The target is a DUF397 domain-containing protein from Frankiaceae.

Target sequence: MQQVPEYEEAPVYTDRQRRKPVLDGLSAVDLNWQHPAESNGAGGMCVEMAAVPGGIAIRDSSNPDVMLGCSAAEIDIFLRAVAGGEFNRFRLLADRA

Starting minibinder sequence: MSEAEEVEELLRRIEALRREAGDDEAVLDMLENFQLFLRTVRRGLYLPGISRFAVRTARVNIESIERKLARRRAQ

Structure prediction before any mutation:
């Protein structure tokens, strides 16, 4: 089945961009964690991201020692899908409560 | 400097750093990954807040790589 086209043809990722990062041996305190600007008003509870060799680490700032490692390709696909509206149903669920 | 101008500058710096990195796999990984993200920003395929985040993150890491490689030349 043909996948739903986004607004342009999906990129061809290189082997480096598809490779999962190895997080073993990295200390979370040494990474440059970034969070959305709007999270500043949420009392420090936020999703944070940091660049690591081979990809991106993601964490919940309230649980800072637990990291999820994603390849660059995985993150690019996810962020493009967000821009394309694929996850908008999660934004609308709160409005129906 | 506009975001579009900064993206082009950072992409040029990545190309220069790639040639200097030699076979440093960690540096090559990071440069190739930021090249992906910056090219996607250039195409307008992220939400604006995400684009600003990606460019800021690339800038910080490219500067760090430049300092690392400069120290190697001085040794």
């Amino acid at each position: 089945m043909q996948q739903v086209p986004e607004y342009e043809e999906a990129p061809v990722y290189t082997d480096r961009q598809r490779r999962k990062p190895v997080l073993d041996g990295l200390s979370a305190v040494d990474l440059n964690w970034q969070h959305p600007a709007e999270s500043n008003g949420a009392g420090g509870m936020c999703v944070e991201m940091a660049a690591v060799p081979g990809g991106i680490a993601i964490r919940d700032s309230s649980n800072p020692d637990v990291m999820l490692g994603c390849s660059a390709a995985e993150i690019d696909i996810f962020l493009r899908a967000v821009a394309g509206g694929e996850f908008n149903r999660f934004r609308l669920l709160a409005d129906r409560a | 400097m506009s975001e579009a101008e900064e993206v082009e500058e950072l992409l040029r710096r990545i190309e220069a750093l790639r040639r200097e990195a030699g076979d440093d796999e960690a540096v090559l990984d990071m440069l190739e990954n930021f090249q992906l993200f910056l090219r996607t920003v250039r195409r307008g395929l992220y939400l604006p807040g995400i684009s600003r985040f990606a460019v800021r993150t690339a800038r910080v890491n490219i500067e760090s790589i430049e300092r690392k490689l400069a120290r190697r030349r001085a040794q």

All structures and binding outcomes here are computed predictions, and none has been measured experimentally.

Q: What do the binder replacements Asp29Ser and Leu47Asn do?

A: Asp29, in helix 2, touches the target's Gly54 and forms salt bridges with Arg16 and Arg19, while Leu47, in a loop, meets target Ala83. The mutant shows a predicted gain and becomes the baseline, the design to beat. Ser29 trades the salt bridges for a hydrogen bond to Gly54's backbone, Asn47 retains Ala83, and binder Ile50 now reaches target Val82 and Ala83. Either replacement could be responsible.

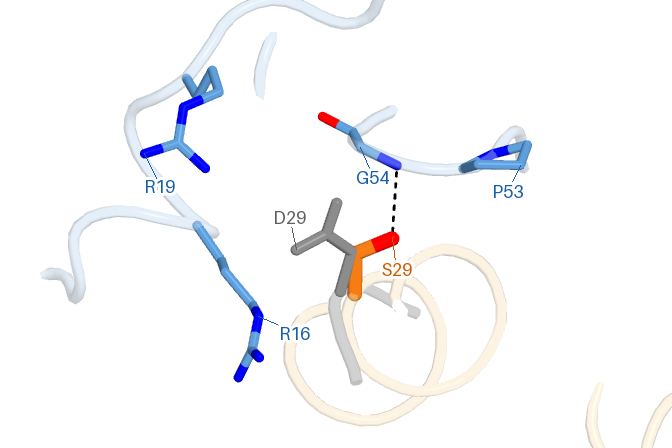
Asp29Ser near target Arg16, Arg19 and Gly54, with the old side chain gray, the new one orange and target residues blue. Dashes in these pictures mark polar contacts in a single prediction; the text goes by what most predictions agree on, which may be fewer bonds.

Q: How do Arg18Gln, Ala54Val and Thr57Tyr fare?

A: Of these binder residues, only Thr57 in helix 3 steadily touches the target, at Gln34. A predicted gain makes this the new baseline. Tyr57 lies against target Ala50 and Ala51 and hydrogen-bonds to Ala51's backbone, Val54 grazes target Leu79, and Gln18 stays clear. The ring covering an exposed strand is a plausible cause, though not isolated.

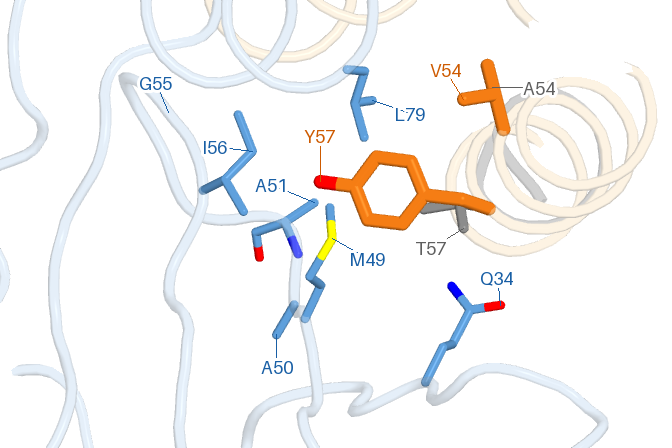
Thr57Tyr and Ala54Val with target Gln34, Ala50, Ala51 and Leu79.

Q: What about Phe37Leu with Thr40Asn?

A: In helix 2, Phe37 sits among the target's Ile56, Ala72, Ile75 and Asp76, and Thr40 hydrogen-bonds to Asp76 and touches Arg80. Predicted binding is essentially unchanged, so the baseline stays. Leu37 keeps only Asp76, and Asn40 preserves the hydrogen bond. The contacts do not explain why losing the ring costs so little.

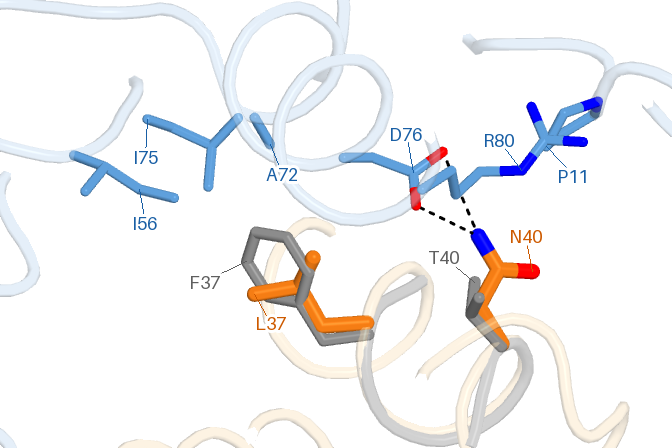
Phe37Leu and Thr40Asn with target Ile56, Ala72, Ile75 and Asp76.

Q: Do Glu25Arg and Arg56Lys make a difference?

A: The binder's Glu25 pairs with target Arg16, and its Arg56 hydrogen-bonds to the backbone of target His35. The prediction hardly moves, and the baseline stands. Arg25 finds no steady partner and Lys56 only brushes target Gln34, suggesting that both original bonds are dispensable.

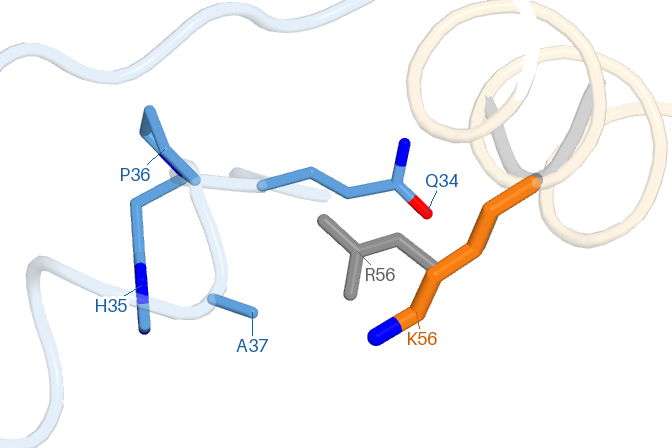
Arg56Lys beside target Gln34 and His35.

Q: What follows from Leu36Phe and Arg56Pro?

A: Leu36, in helix 2, contacts the target's Tyr13, Gln17, Ala72 and Asp76, while Arg56 bonds to target His35. A large predicted loss rules the mutant out. Phe36 retains only Tyr13 and Asp76, Pro56 skims Gln34, and binder Glu32 loses several contacts. The ring may fit poorly, and proline, lacking a backbone hydrogen-bond donor, may distort helix 3.

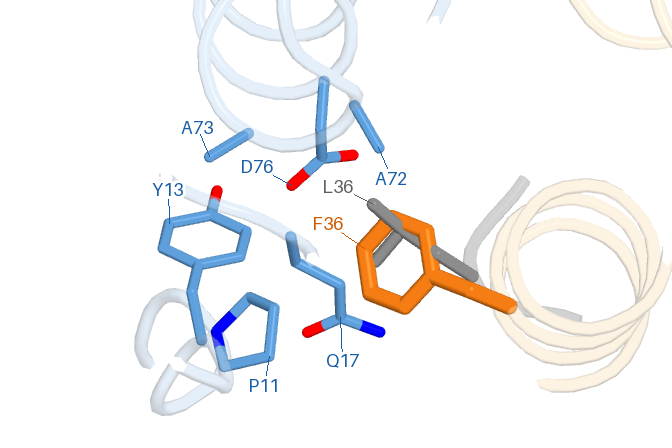
Leu36Phe with target Tyr13, Gln17, Ala72 and Asp76.

Q: How does the binder take Phe37Lys, Leu45Phe and Tyr46Leu?

A: Phe37 occupies the hydrophobic patch around target Ile56 and Ile75. In the loop, Leu45 grazes target Arg80 and Ala83, and Tyr46 hydrogen-bonds to Asp76 while touching Leu79 and Arg80. The predicted loss is large, and the baseline remains. The mutant cannot be placed reliably, so its contacts are unknown. Burying a charge and removing tyrosine's hydroxyl are both plausible costs.

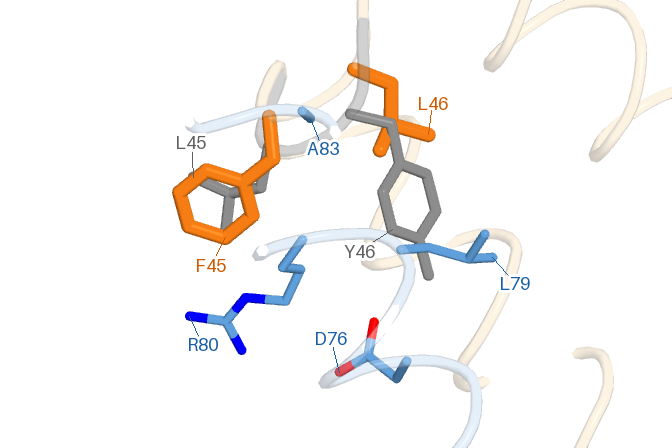
Tyr46Leu and Leu45Phe, laid onto the earlier design's pose, near target Asp76, Leu79, Arg80 and Ala83.

Q: What happens with Ser29Asp and Asn33Tyr?

A: Binder Ser29 bonds to target Gly54, and binder Asn33 rests against target Ala72. This pair brings a large predicted loss and is dropped. Asp29 regains its salt bridges, and Tyr33 hydrogen-bonds to the backbones of target Gly54 and Gly55. However, binder Met30, Glu32 and Phe53 each lose a contact, so the bulky ring may displace helix 2.

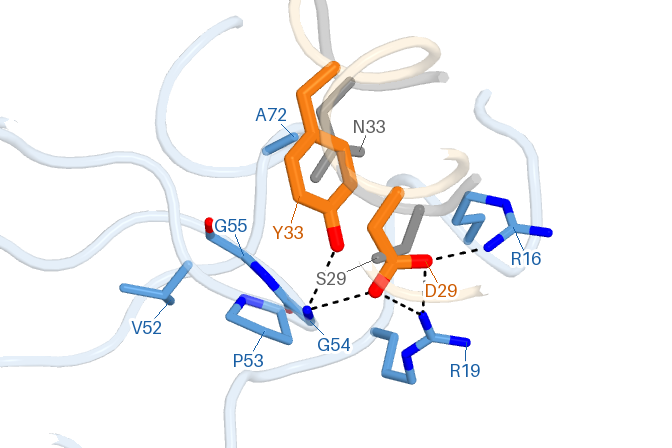
Asn33Tyr and Ser29Asp with target Arg16, Arg19, Gly54 and Gly55.

Q: And Ala26Glu, Ser29Glu and Phe37Trp?

A: Along helix 2, Ala26 meets the target's Pro53, Ser29 its Gly54, and Phe37 its hydrophobic patch. The mutant is discarded with a large predicted loss. All three new residues keep those partners, and Trp37 adds a hydrogen bond to target Ala72's backbone, but helix 3 loses contacts. Extra bulk may push the binder out of position.

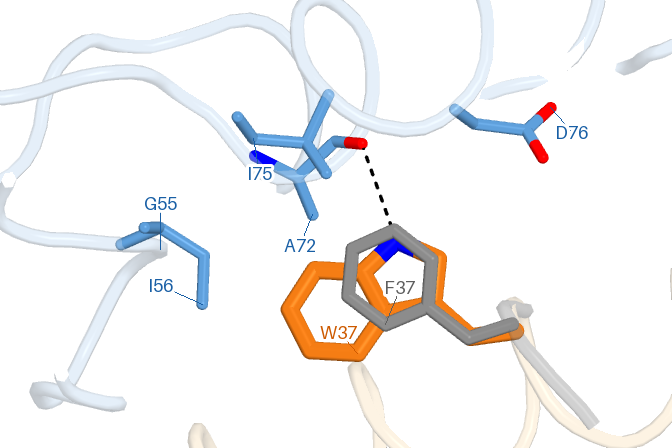
Phe37Trp with target Ile56, Ala72, Ile75 and Asp76.

Q: Where do Leu36Tyr and Asn47Ile lead?

A: Binder Leu36 spans target Tyr13, Gln17, Ala72 and Asp76, and binder Asn47 touches target Ala83. The result is a predicted loss, leaving the baseline in place. Ile47 keeps Ala83. Tyr36 hydrogen-bonds to target Asp76 and Arg80 but leaves Gln17 and Ala72. Binder Glu32 loses contacts, as it does with Phe36, hinting that a ring here disturbs its neighbors.

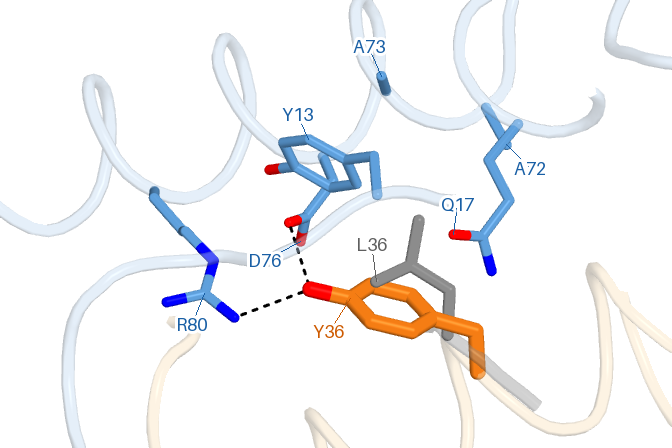
Leu36Tyr with target Tyr13, Gln17, Asp76 and Arg80.

Q: What comes of Thr40Asp, Leu45Met and Ile50Met?

A: In the binder, Thr40 bonds to target Asp76, Leu45 grazes target Arg80 and Ala83, and Ile50 covers target Leu79, Val82 and Ala83. With a large predicted loss, none is kept. Asp40 pairs with Arg80 but faces Asp76's like charge, Met45 reaches target Glu6 and Arg80, and Met50 holds only Leu79. Repulsion and reduced hydrophobic cover could both contribute.

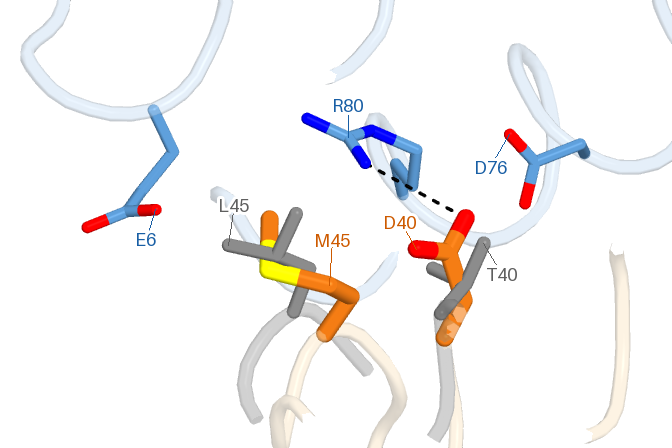
Leu45Met and Thr40Asp with target Glu6, Asp76 and Arg80.

Q: What is the effect of Glu25Gln, Ala26Gly and Met30Asp?

A: Binder Glu25 pairs with target Arg16, while Ala26 and Met30 touch target Pro53, the methionine also covering Ala51 and Val52. A predicted loss keeps the baseline unchanged. Gln25 hydrogen-bonds to Arg16, but Gly26 loses contact and Asp30 makes only glancing ones. Aspartate probably suits this nonpolar surface poorly, and glycine may loosen the helix.

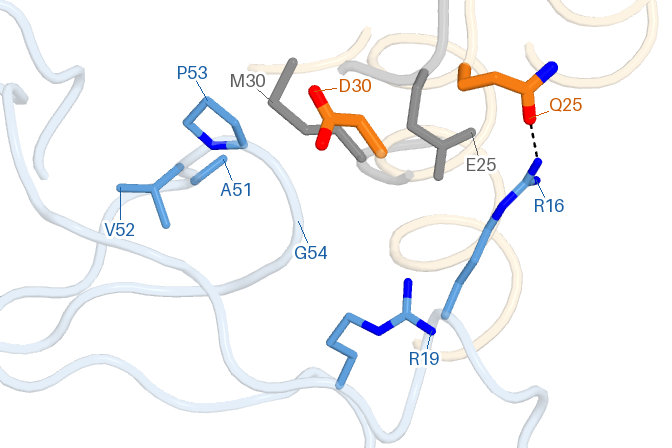
Met30Asp and Glu25Gln with target Arg16, Ala51, Val52 and Pro53.

Q: How do Leu36Ile, Phe53Val and Arg56Glu compare with the baseline?

A: Binder Leu36 lies between target Tyr13 and the helix carrying Ala72 and Asp76. In helix 3, Phe53 contacts target Pro36 and Met49, and Arg56 bonds to target His35. The mutant suffers a large predicted loss and is set aside. Ile36 retains just Tyr13 and Gln17, Val53 merely brushes target Gln34, and Glu56 has no steady partner. Lost nonpolar contact is a likely cause.

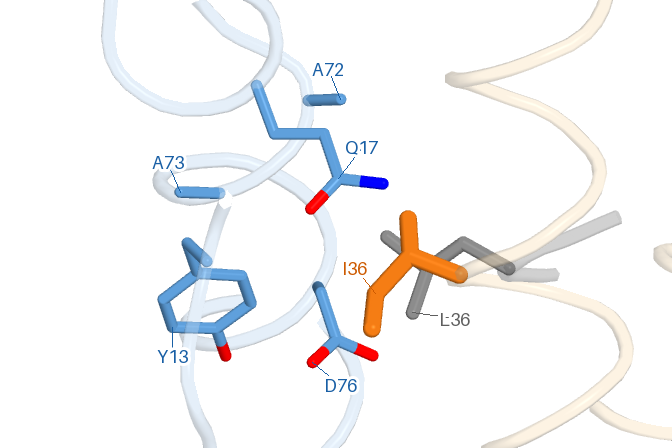
Leu36Ile with target Tyr13, Gln17, Ala72 and Asp76.

Q: What if the replacements are Leu36Val and Phe53Asn?

A: Binder Leu36 again starts beside target Tyr13 and Ala72, and binder Phe53 against target Pro36 and Met49. Another large predicted loss leaves the baseline standing. Val36 keeps all of leucine's partners, whereas Asn53 has no steady contact. That points toward the missing ring, although valine's weaker preference for helices may also matter.

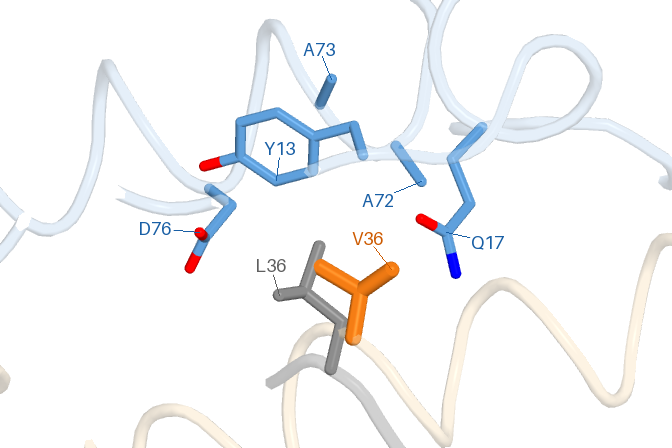
Leu36Val with target Tyr13, Gln17, Ala72 and Asp76.

Q: What do Ala26Ile, Phe34Tyr and Leu45Phe bring?

A: Binder Ala26 touches target Pro53, Phe34 touches target Ala51, and Leu45 grazes target Arg80 and Ala83. They bring a predicted loss and are not carried forward. Ile26 keeps Pro53 and Phe45 leans on Arg80, but Tyr34 largely leaves Ala51, and binder Ser29 and Met30 lose contacts. Larger side chains may crowd this face of helix 2.

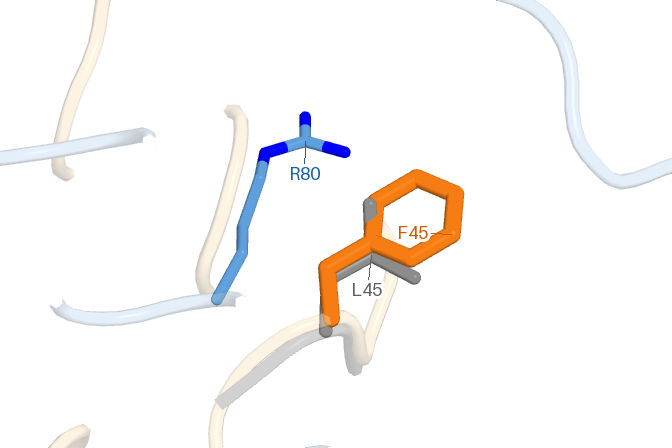
Leu45Phe beside target Arg80.

Q: How does Glu32Asp with Asn33Asp turn out?

A: Binder Glu32 forms a salt bridge with target Arg16 and hydrogen bonds with Thr14 and Gln17, while binder Asn33 touches target Ala72. The mutant earns a predicted gain and becomes the baseline. Both aspartates pair with Arg16, Asp32 hydrogen-bonds to Gln17, and Asp33 bonds to target Gly55's backbone. Two short acids may hold Arg16 well enough to offset its lost bridge to binder Glu25.

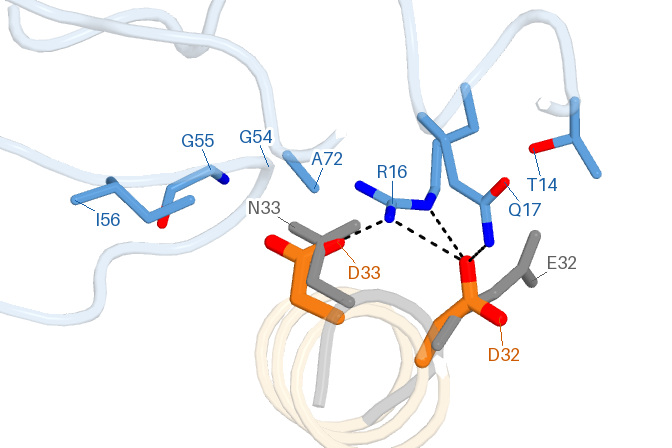
Glu32Asp and Asn33Asp with target Arg16, Gln17, Gly55 and Ala72.

Q: What do Asp33Val and Leu45Glu change?

A: Binder Asp33 links target Arg16 and Gly55, and binder Leu45 lightly touches target Arg80 and Ala83. The predicted loss is large, so neither is adopted. Glu45 gains a salt bridge with Arg80. Val33 nestles against target Gly54, Gly55, Ile56 and Ala72 but cannot make aspartate's polar bonds, which may explain the decline.

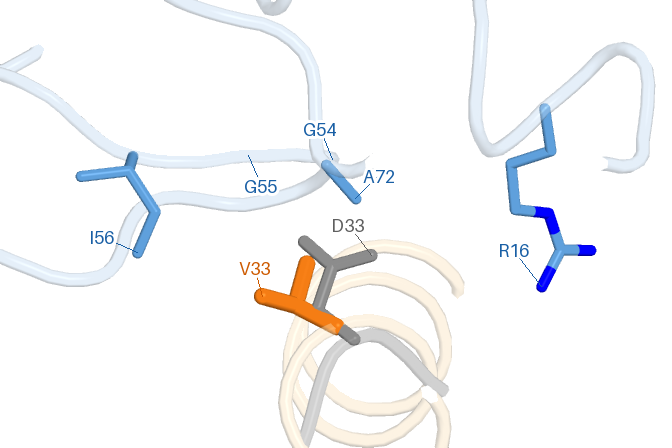
Asp33Val with target Arg16, Gly54, Gly55 and Ala72.

The best design overall carries Arg18Gln, Asp29Ser, Glu32Asp, Asn33Asp, Leu47Asn, Ala54Val and Thr57Tyr. It shows a large predicted gain over the start, with a confidently modelled interface.

Final sequence: MSEAEEVEELLRRIEALQREAGDDEAVLSMLDDFQLFLRTVRRGLYNPGISRFVVRYARVNIESIERKLARRRAQ

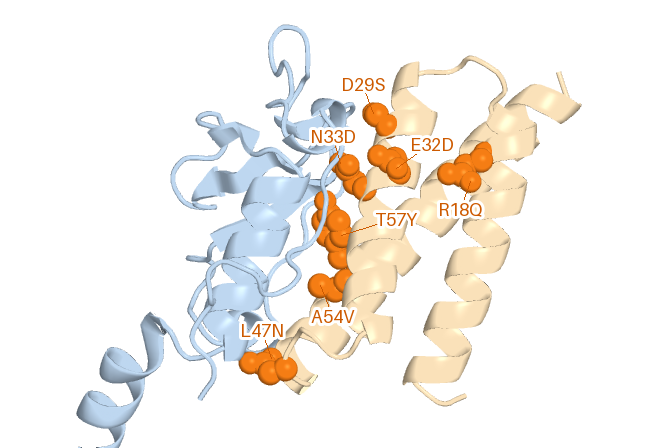
The final complex, with the target pale blue, the binder pale orange and side chains that differ from the start as orange spheres.

Q: What does this target want from a binder?

A: Every mutant combines replacements, so individual preferences are inferences. In helix 2, the predictions favor short acids at binder positions 32 and 33 facing target Arg16, with a small serine at 29 bonding to Gly54. They favor Ala26, Met30 and Phe34 over the target's nonpolar Ala51 to Pro53 stretch, leucine at 36, and phenylalanine or leucine at 37. Target Asp76 appears to suit neutral hydrogen-bond donors at binder positions 40 and 46. In helix 3, the favored residues are Ile50 against target Leu79, Val82 and Ala83, an aromatic ring at 53 against Pro36 and Met49, and Tyr57 along the Ala51 strand.

The predictions disfavor mutants with rings at binder positions 33 or 36, charges at 30, 37 or 40, small residues at 53, or proline in helix 3. An added salt bridge or hydrogen bond often accompanies a predicted loss when neighboring contacts slip away.